Recognizing TonB with a nanobody

An exposed β-sheet is an awkward surface to bind. It offers little depth for burying a side chain, and its nonpolar groups lie among polar ones that must be compensated if they lose their water. The site considered here, on the bacterial energy transducer TonB, poses this problem: it consists mostly of strands, bordered by helix and loop residues. The binder is a 114-residue nanobody.

Target sequence: MLLGHLEQHRRYPRGAERLRQQGVAYVRFAVDRQGNARNIRIGQSSGHPLLDAETLETVRRGSPVPAPPPEIGGDPVEVMVPVAFFIRRR

Starting nanobody: QVQLQESGGGLVQAGGSLRLSCAASGSTLIPITMGWYRQAPGKQREFVAISILERLYYAGSVKGRFTISRDNAKNTVYLQMNSLEPEDTAVYYCNVGIGVNQYWGQGTQVTVSA

Structure prediction before any mutation:
Amino acid sequence: MLLGHLEQHRRYPRGAERLRQQGVAYVRFAVDRQGNARNIRIGQSSGHPLLDAETLETVRRGSPVPAPPPEIGGDPVEVMVPVAFFIRRR
Amino acid sequence: QVQLQESGGGLVQAGGSLRLSCAASGSTLIPITMGWYRQAPGKQREFVAISILERLYYAGSVKGRFTISRDNAKNTVYLQMNSLEPEDTAVYYCNVGIGVNQYWGQGTQVTVSA
Repeated sequence: MLLGHLEQHRRYPRGAERLRQQGVAYVRFAVDRQGNARNIRIGQSSGHPLLDAETLETVRRGSPVPAPPPEIGGDPVEVMVPVAFFIRRR
Repeated sequence: QVQLQESGGGLVQAGGSLRLSCAASGSTLIPITMGWYRQAPGKQREFVAISILERLYYAGSVKGRFTISRDNAKNTVYLQMNSLEPEDTAVYYCNVGIGVNQYWGQGTQVTVSA
């Protein structure tokens, strides 16, 4: 699942963590039939440039992503994915 | 196309409660995200709470006081706001992610008097 795949590659930026910046960035990109991510850009900002920059790197680092299933038409397939950044205190 | 209907705002005394609702219509797709943001006068819009599928996240300032929930049959998200403080005064906006698009409600005023 694409959400879980990107979560495995997400890293909390140290600067954002020190400032306790939290939020959700939405990243938009196209996925080809081999899972390659192209045209990666922020679709909706988290409100924090450091979190937005990491969101872009998460997709780049995580490419190739899970390929689109056959029942989803198109090549490439356009997606918009939330990437969440929240600090656990425990 | 997609339309968001927000309701539930108003004036309440400190310590009181309000429940916001936002119903999404005009799409056959289940929203991936449904959430709430707020904007006080002179401040930037800030994150309040979001549901990403079954995962729930809260801003630190509202954790423990606010509860987000969703009813997928009605494509509706709720924000139960308890123990309201004057600092919670803001326009609250529903934000919904469907497919590759993000949608914003028109906003509902919440005013908490001392």

Residues are numbered sequentially along each chain, without an antibody numbering scheme. All structures and effects on binding come from a prediction model, so they are presumably sensible estimates, but none has been measured.

At the start, the nanobody's CDR1 meets the target's Y26 and P82. CDR2 covers the target's V24, P82, A84 and F86 and forms a salt bridge with its E7, while CDR3 reaches its Y26, R28, Q44, E78 and V79. Every change is made in the nanobody, and each design is built on and compared with the baseline, the best design up to that point.

Design 1. N95T, in CDR3, is predicted to destabilize the complex greatly. The original asparagine hydrogen-bonds to the target's Q44, whereas with threonine the model cannot place the nanobody reliably. Threonine is polar too, but it is shorter and branches next to the backbone, so it may be unable to stand in for the amide. N95 stays.

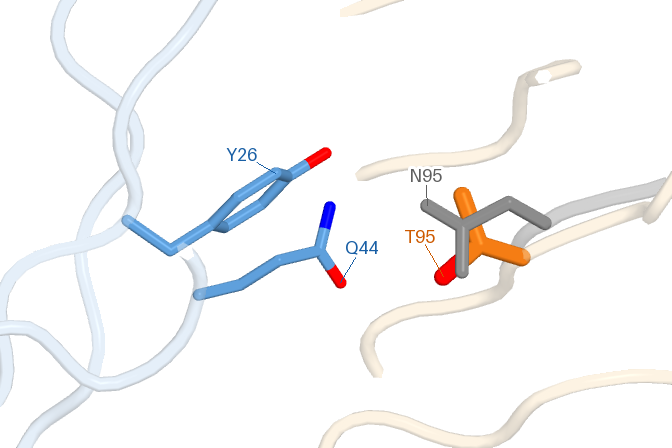
N95T beside target Y26 and Q44, with the old side chain gray, the new one orange and target residues blue, as in all close-ups. Each close-up shows one of several predicted models, with close polar atoms joined by dashes; only those that persist from model to model count as bonds in the text.

Design 2. T33S, in CDR1, is predicted to stabilize the complex. Serine keeps threonine's hydrogen bond and packing with the target's Y26 but gives up its contact with P82. Meanwhile the nanobody's L53 comes to rest against the target's L3. Removing a methyl group while keeping the hydroxyl may let the surfaces settle together more comfortably. This design becomes the baseline.

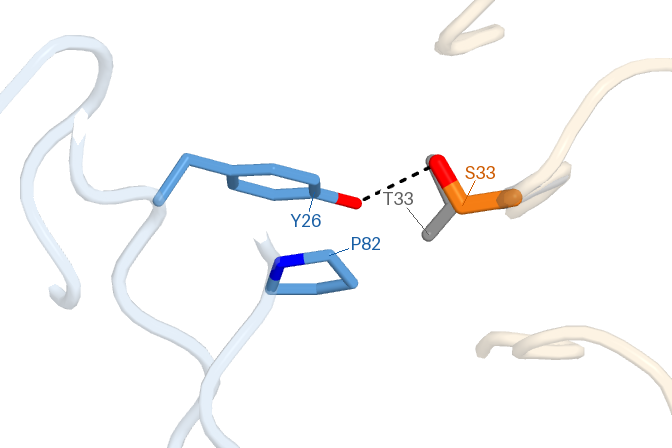
T33S with target Y26 and P82.

Design 3. With N95L, the complex is predicted to be far less stable. The hydrogen bond from position 95 to the target's Q44 is no longer possible, and no dependable binding arrangement emerges. Leucine resembles asparagine in outline but has no polar end. Taken with the threonine result, this suggests that both the reach and the polarity of the amide matter. The change is dropped.

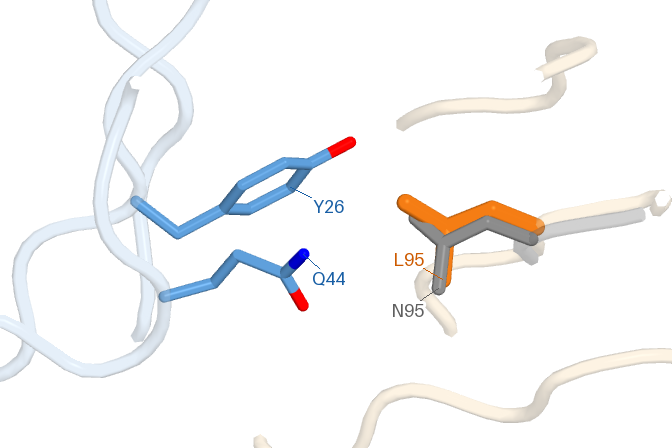
N95L with target Y26 and Q44.

Design 4. I52Y, in CDR2, brings a large predicted destabilization. Isoleucine lies against the target's V24 and P82, a nonpolar pair well suited to an aliphatic partner. The tyrosine variant has no trustworthy docked structure, plausibly because its long, rigid ring cannot fit the same space. I52 is retained.

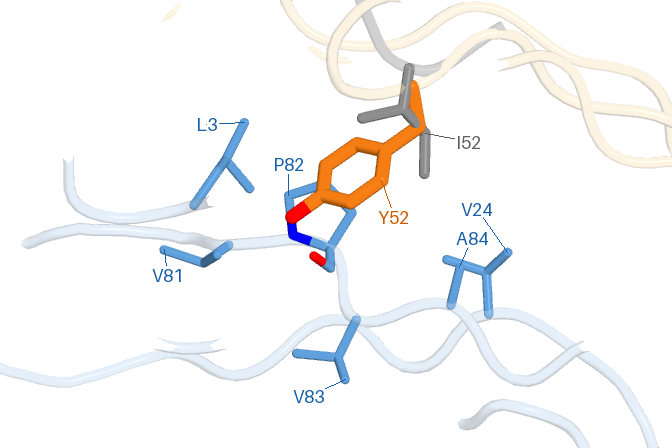
I52Y, laid onto the earlier design's pose, with target L3, V24, V81, P82, V83 and A84.

Design 5. G97L, in CDR3, is predicted to stabilize the complex greatly. Glycine makes no lasting contact, while leucine packs against the target's Y26 and M80, probably filling unused space with a surface that suits an aromatic ring and a thioether. The nanobody's Y37 and Q102 also gain hydrogen bonds to the target's Q44. Its S33 stops packing against the target's Y26 but keeps the hydrogen bond. The baseline now carries T33S and G97L.

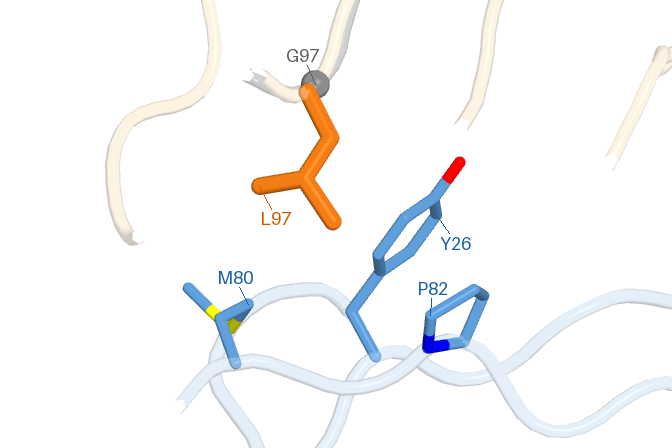
G97L with target Y26, M80 and P82.

Design 6. E54D, in CDR2, leaves predicted stability essentially unchanged. Neither acid touches TonB consistently, so shortening the side chain while keeping its charge has little to disturb. Elsewhere, the nanobody's V100 loses contact with the target's R28 at no evident cost. The baseline keeps E54.

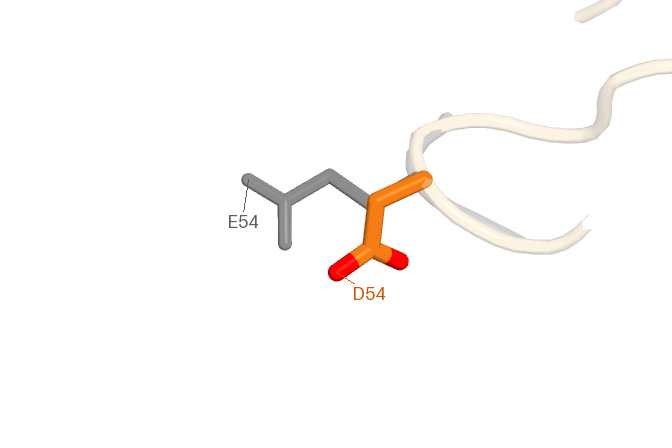
E54D, with no target residue close enough to be drawn.

Design 7. R55N and Y57R in CDR2, together with N95E, are predicted to destabilize the complex severely. N55 loses arginine's salt bridge to the target's E7, and R57 still touches the target's F86 but no longer A84. Position 95, which only grazes the target's Y26 and Q44 in this baseline, now packs against and hydrogen-bonds to Y26. The nanobody's Y37 switches its hydrogen bond from Q44 to that same tyrosine, and S33 loses its own. Contact with the target's V24 is lost by the nanobody's I52 and gained by its F47. The new bonds evidently do not repay the losses, though no one change can be blamed. None is kept.

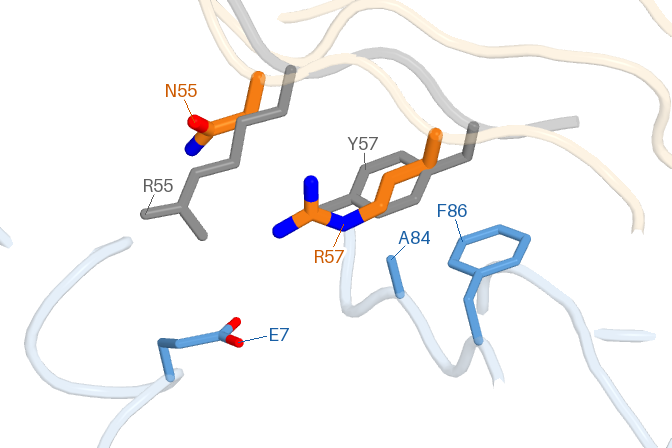
Y57R and R55N with target E7, A84 and F86.

Design 8. L53Y, in CDR2, is predicted to be about neutral for the complex. Leucine rests on the target's L3, and the longer tyrosine reaches M1 instead. Trading one nonpolar contact for another at the edge of the site appears to be an even exchange. The baseline is unchanged.

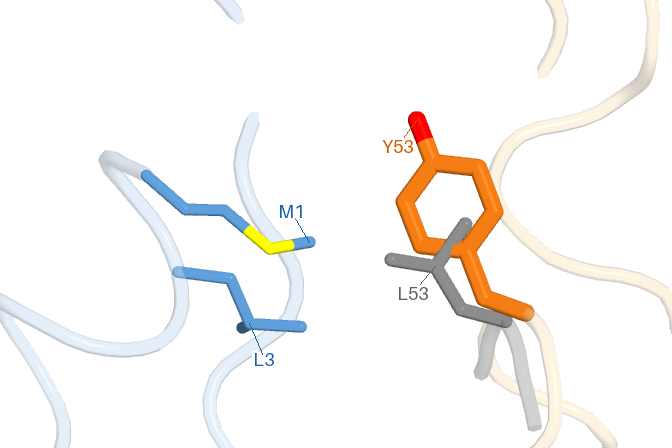
L53Y with target M1 and L3.

Design 9. Combining N95L, L97W and V100I in CDR3 is predicted to destabilize the complex sharply. In the baseline, L97 covers the target's Y26 and M80, and V100 lies against its R28 and V79. The variant cannot be positioned with any certainty. Tryptophan may be too bulky, but N95L was already damaging in an earlier background and could be enough to explain the result. All three are discarded.

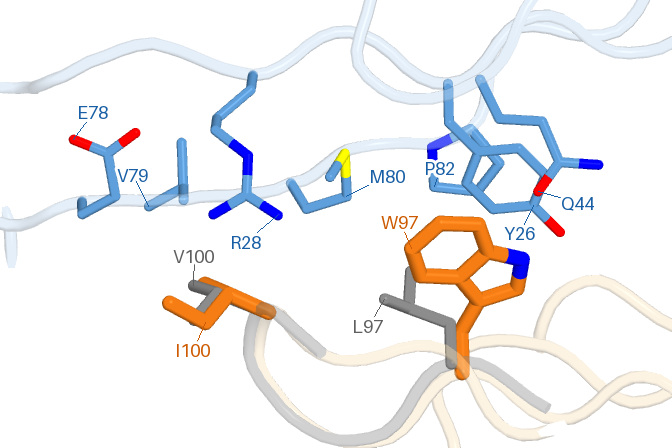
V100I and L97W with target Y26, R28, Q44, E78, V79, M80 and P82.

Design 10. S33E, L53Y and L97F together give a complex predicted to be much less stable. No reliable structure remains to compare with the baseline, where S33 hydrogen-bonds to the target's Y26, L53 meets its L3, and L97 packs on its Y26 and M80. Since L53Y alone is tolerated, suspicion falls on the charged glutamate and the broad phenylalanine, both replacing residues that touch the target tyrosine. The set is not carried forward.

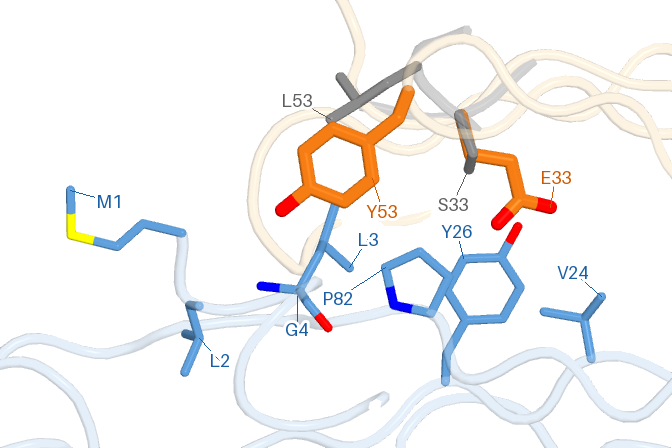
L53Y and S33E, laid onto the earlier design's pose, with target M1, L2, L3, G4, V24, Y26 and P82.

Design 11. Strong destabilization is predicted for S33V, Y57R and L97I in combination, and the binding geometry is left unresolved. Valine lacks the hydroxyl that S33 offers to the target's Y26. Arginine replaces a ring that lies over the target's A84 and F86, and isoleucine reshapes the side chain that meets its Y26 and M80. Any of these could contribute, and the baseline stands.

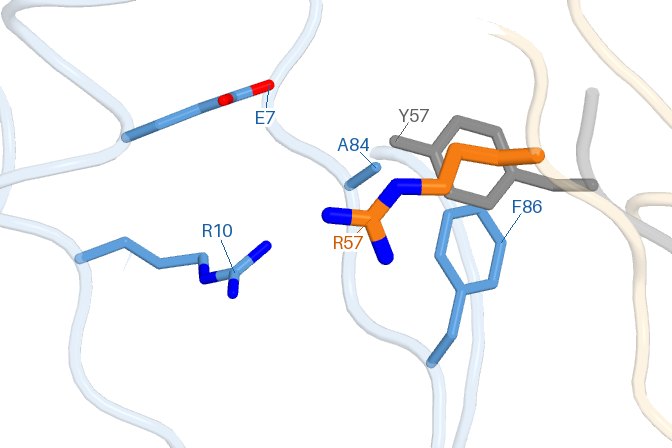
Y57R with target E7, R10, A84 and F86.

Design 12. I52L, Y57H and L97S are jointly predicted to destabilize the complex by a wide margin. L52 keeps the target's P82 but loses V24, H57 keeps its F86 but loses A84, and S97 only brushes its Y26. The nanobody's L53, V100 and Q102 also lose, respectively, packing on the target's L3, packing on R28 and a hydrogen bond to Q44. A general thinning of the interface is the likely cause, with individual shares unknown. These changes are set aside.

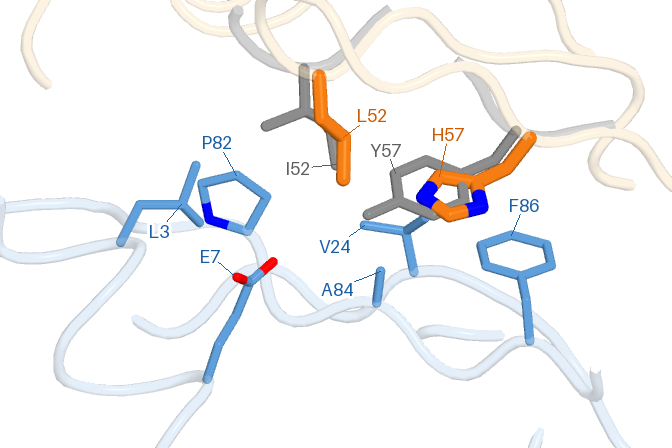
I52L and Y57H with target L3, E7, V24, P82, A84 and F86.

Design 13. V100S, in CDR3, makes no appreciable difference to predicted stability. Valine packs against the target's R28 and V79. Serine keeps the V79 contact and engages R28 through a backbone hydrogen bond, while the nanobody's Q102 gains contact with the target's M80. This partly polar patch seems to accept either kind of small side chain. V100 remains.

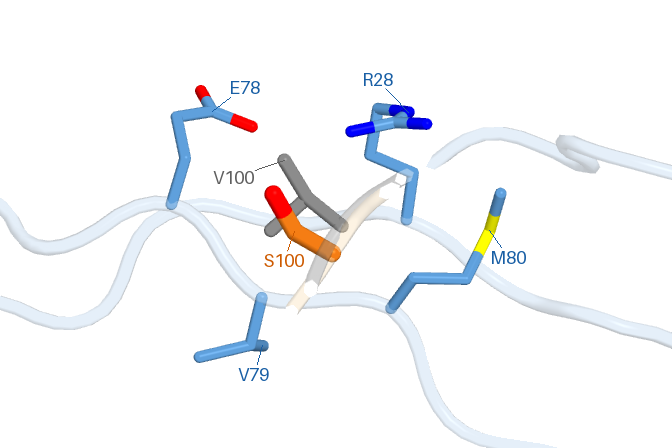
V100S with target R28, E78, V79 and M80.

Design 14. S33Y is predicted to destabilize the complex drastically. Serine hydrogen-bonds to the target's Y26, but with tyrosine the model finds no convincing fit. Both have a hydroxyl, yet tyrosine holds it at the far end of a large ring. Since serine also improves on threonine, the position appears to be short of room. S33 is kept.

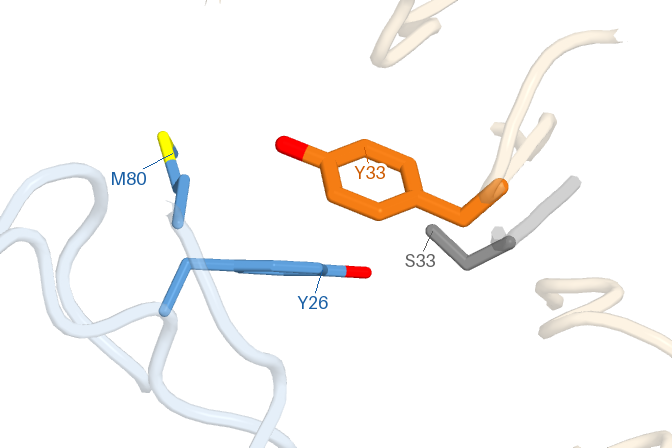
S33Y with target Y26 and M80.

Design 15. I52V is predicted to destabilize the complex, though less than the tyrosine tried at this position. Valine, one carbon shorter than isoleucine, still touches the target's P82 but no longer V24. Leucine misses the same contact in design 12, so isoleucine's length and branching seem jointly suited to spanning the pair. The baseline retains it.

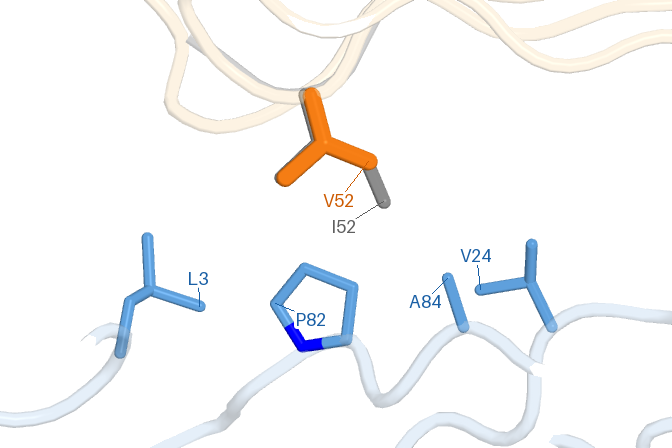
I52V with target L3, V24, P82 and A84.

Design 16. L97I produces a large predicted destabilization. Isoleucine keeps leucine's contacts with the target's Y26 and M80 and adds P82, so the local packing does not explain the loss. Its neighbors are more informative. The nanobody's S33 loses its hydrogen bond to the target's Y26, Y37 redirects its own from Q44 to Y26, I32 moves from P82 to L3, and F47 picks up V24. Branching closer to the backbone may shift the whole nanobody into a poorer position. L97 stays.

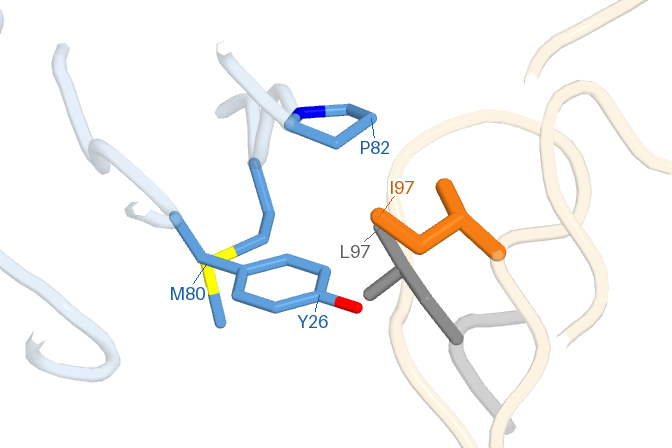
L97I with target Y26, M80 and P82.

Design 17. With I50Q, in CDR2, the complex is predicted to be greatly destabilized. Isoleucine packs against the target's V24, and glutamine exchanges that contact for a hydrogen bond to its Y26. The nanobody's V100 also leaves the target's R28. An amide must shed water to enter the interface, and the new bond probably cannot pay for both that and the lost nonpolar packing. The change is not adopted.

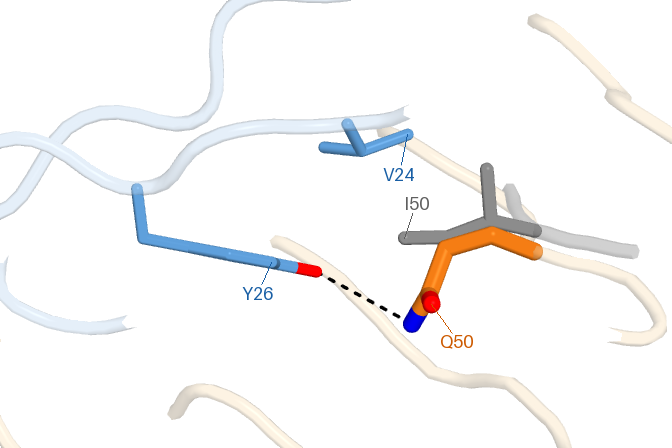
I50Q with target V24 and Y26.

Design 18. I32F in CDR1, with I52V and L53T, is predicted to destabilize the complex heavily. F32 adds the target's L3 and V81 to the P82 contact made by isoleucine. V52 trades the target's V24 for L3, which T53 now scarcely reaches. The nanobody's F47, R55 and L97 gain packing on the target's V24, E7 and P82, respectively, but S33 loses its hydrogen bond to Y26. Extra contact therefore need not mean a better fit. I52V is unfavorable alone, and the roles of the other changes cannot be separated. The baseline holds.

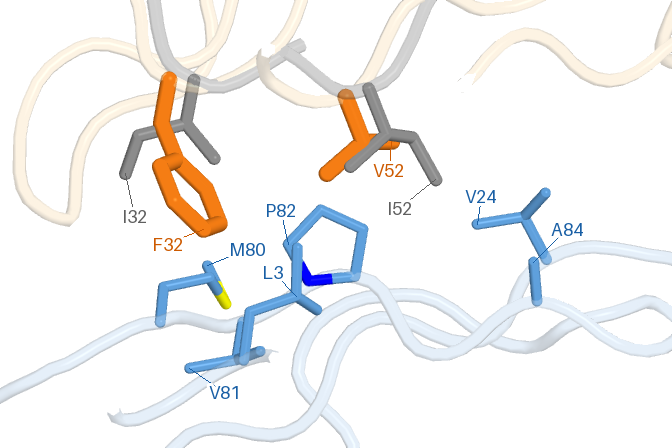
I52V and I32F with target L3, V24, M80, V81, P82 and A84.

Design 19. T28S in CDR1, L53Y, and Q102L in CDR3 are together predicted to stabilize the complex. Position 28 has no persistent contact before or after. Y53 touches the target's M1 as well as L3. L102 keeps glutamine's packing against the target's Y26 and Q44 but cannot hydrogen-bond to Q44. The nanobody's Y37 also loses its bond to that residue, while N95 regains one and W104 packs alongside. Leucine may make a better cover for the target's ring while Q44 finds another polar partner. However, only L53Y has been tried alone, with a neutral result, so the gain belongs to the combination. All three are carried forward.

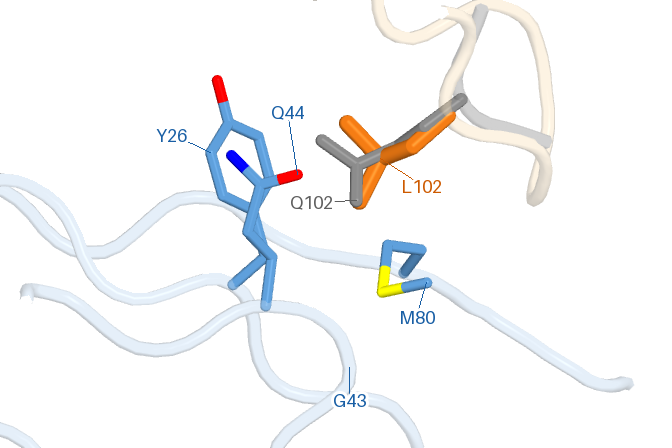
Q102L with target Y26, G43, Q44 and M80.

Design 19 is the best overall. It differs from the start by T28S, T33S, L53Y, G97L and Q102L, its interface is modelled with confidence, and it is predicted to form a far more stable complex.

Final nanobody: QVQLQESGGGLVQAGGSLRLSCAASGSSLIPISMGWYRQAPGKQREFVAISIYERLYYAGSVKGRFTISRDNAKNTVYLQMNSLEPEDTAVYYCNVLIGVNLYWGQGTQVTVSA

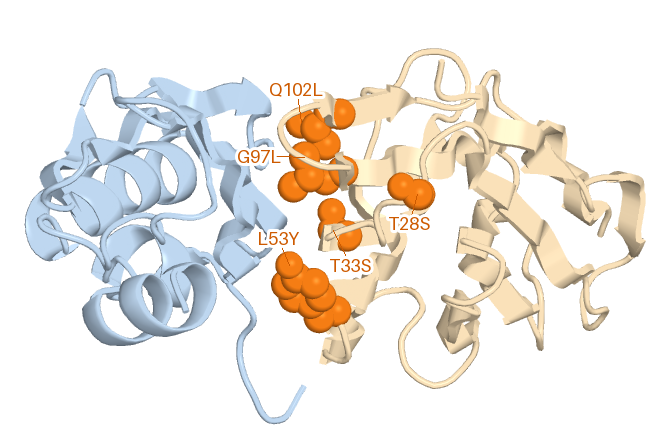
The whole final complex, with the target pale blue, the nanobody pale orange and side chains that differ from the start as orange spheres.

The predictions favor a binder organized around TonB's Y26. They prefer a small hydroxyl donor or acceptor, serine, at nanobody position 33 to hydrogen-bond with it, and leucine at 97 to cover it and the target's M80. Leucine at 102 adds packing as part of a favorable combination. Asparagine is preferred at 95, where in the final model it joins the nanobody's W104 in hydrogen-bonding to the target's Q44.

Over the target's V24 and P82, the predictions favor isoleucine at nanobody positions 50 and 52. The best design also keeps I32 against the target's P82, R55 paired with its E7, Y57 over its A84 and F86, and F47 against F86, although none of these is tested singly. Nanobody positions 53, 54 and 100 tolerate the single changes tried. What the predictions disfavor is a large ring at 33 or 52, a shorter side chain at 52, an amide at 50, threonine or leucine at 95, and isoleucine at 97. Added contacts are a poor bargain in these models when they come with the loss of the hydrogen bond between the nanobody's S33 and TonB's Y26.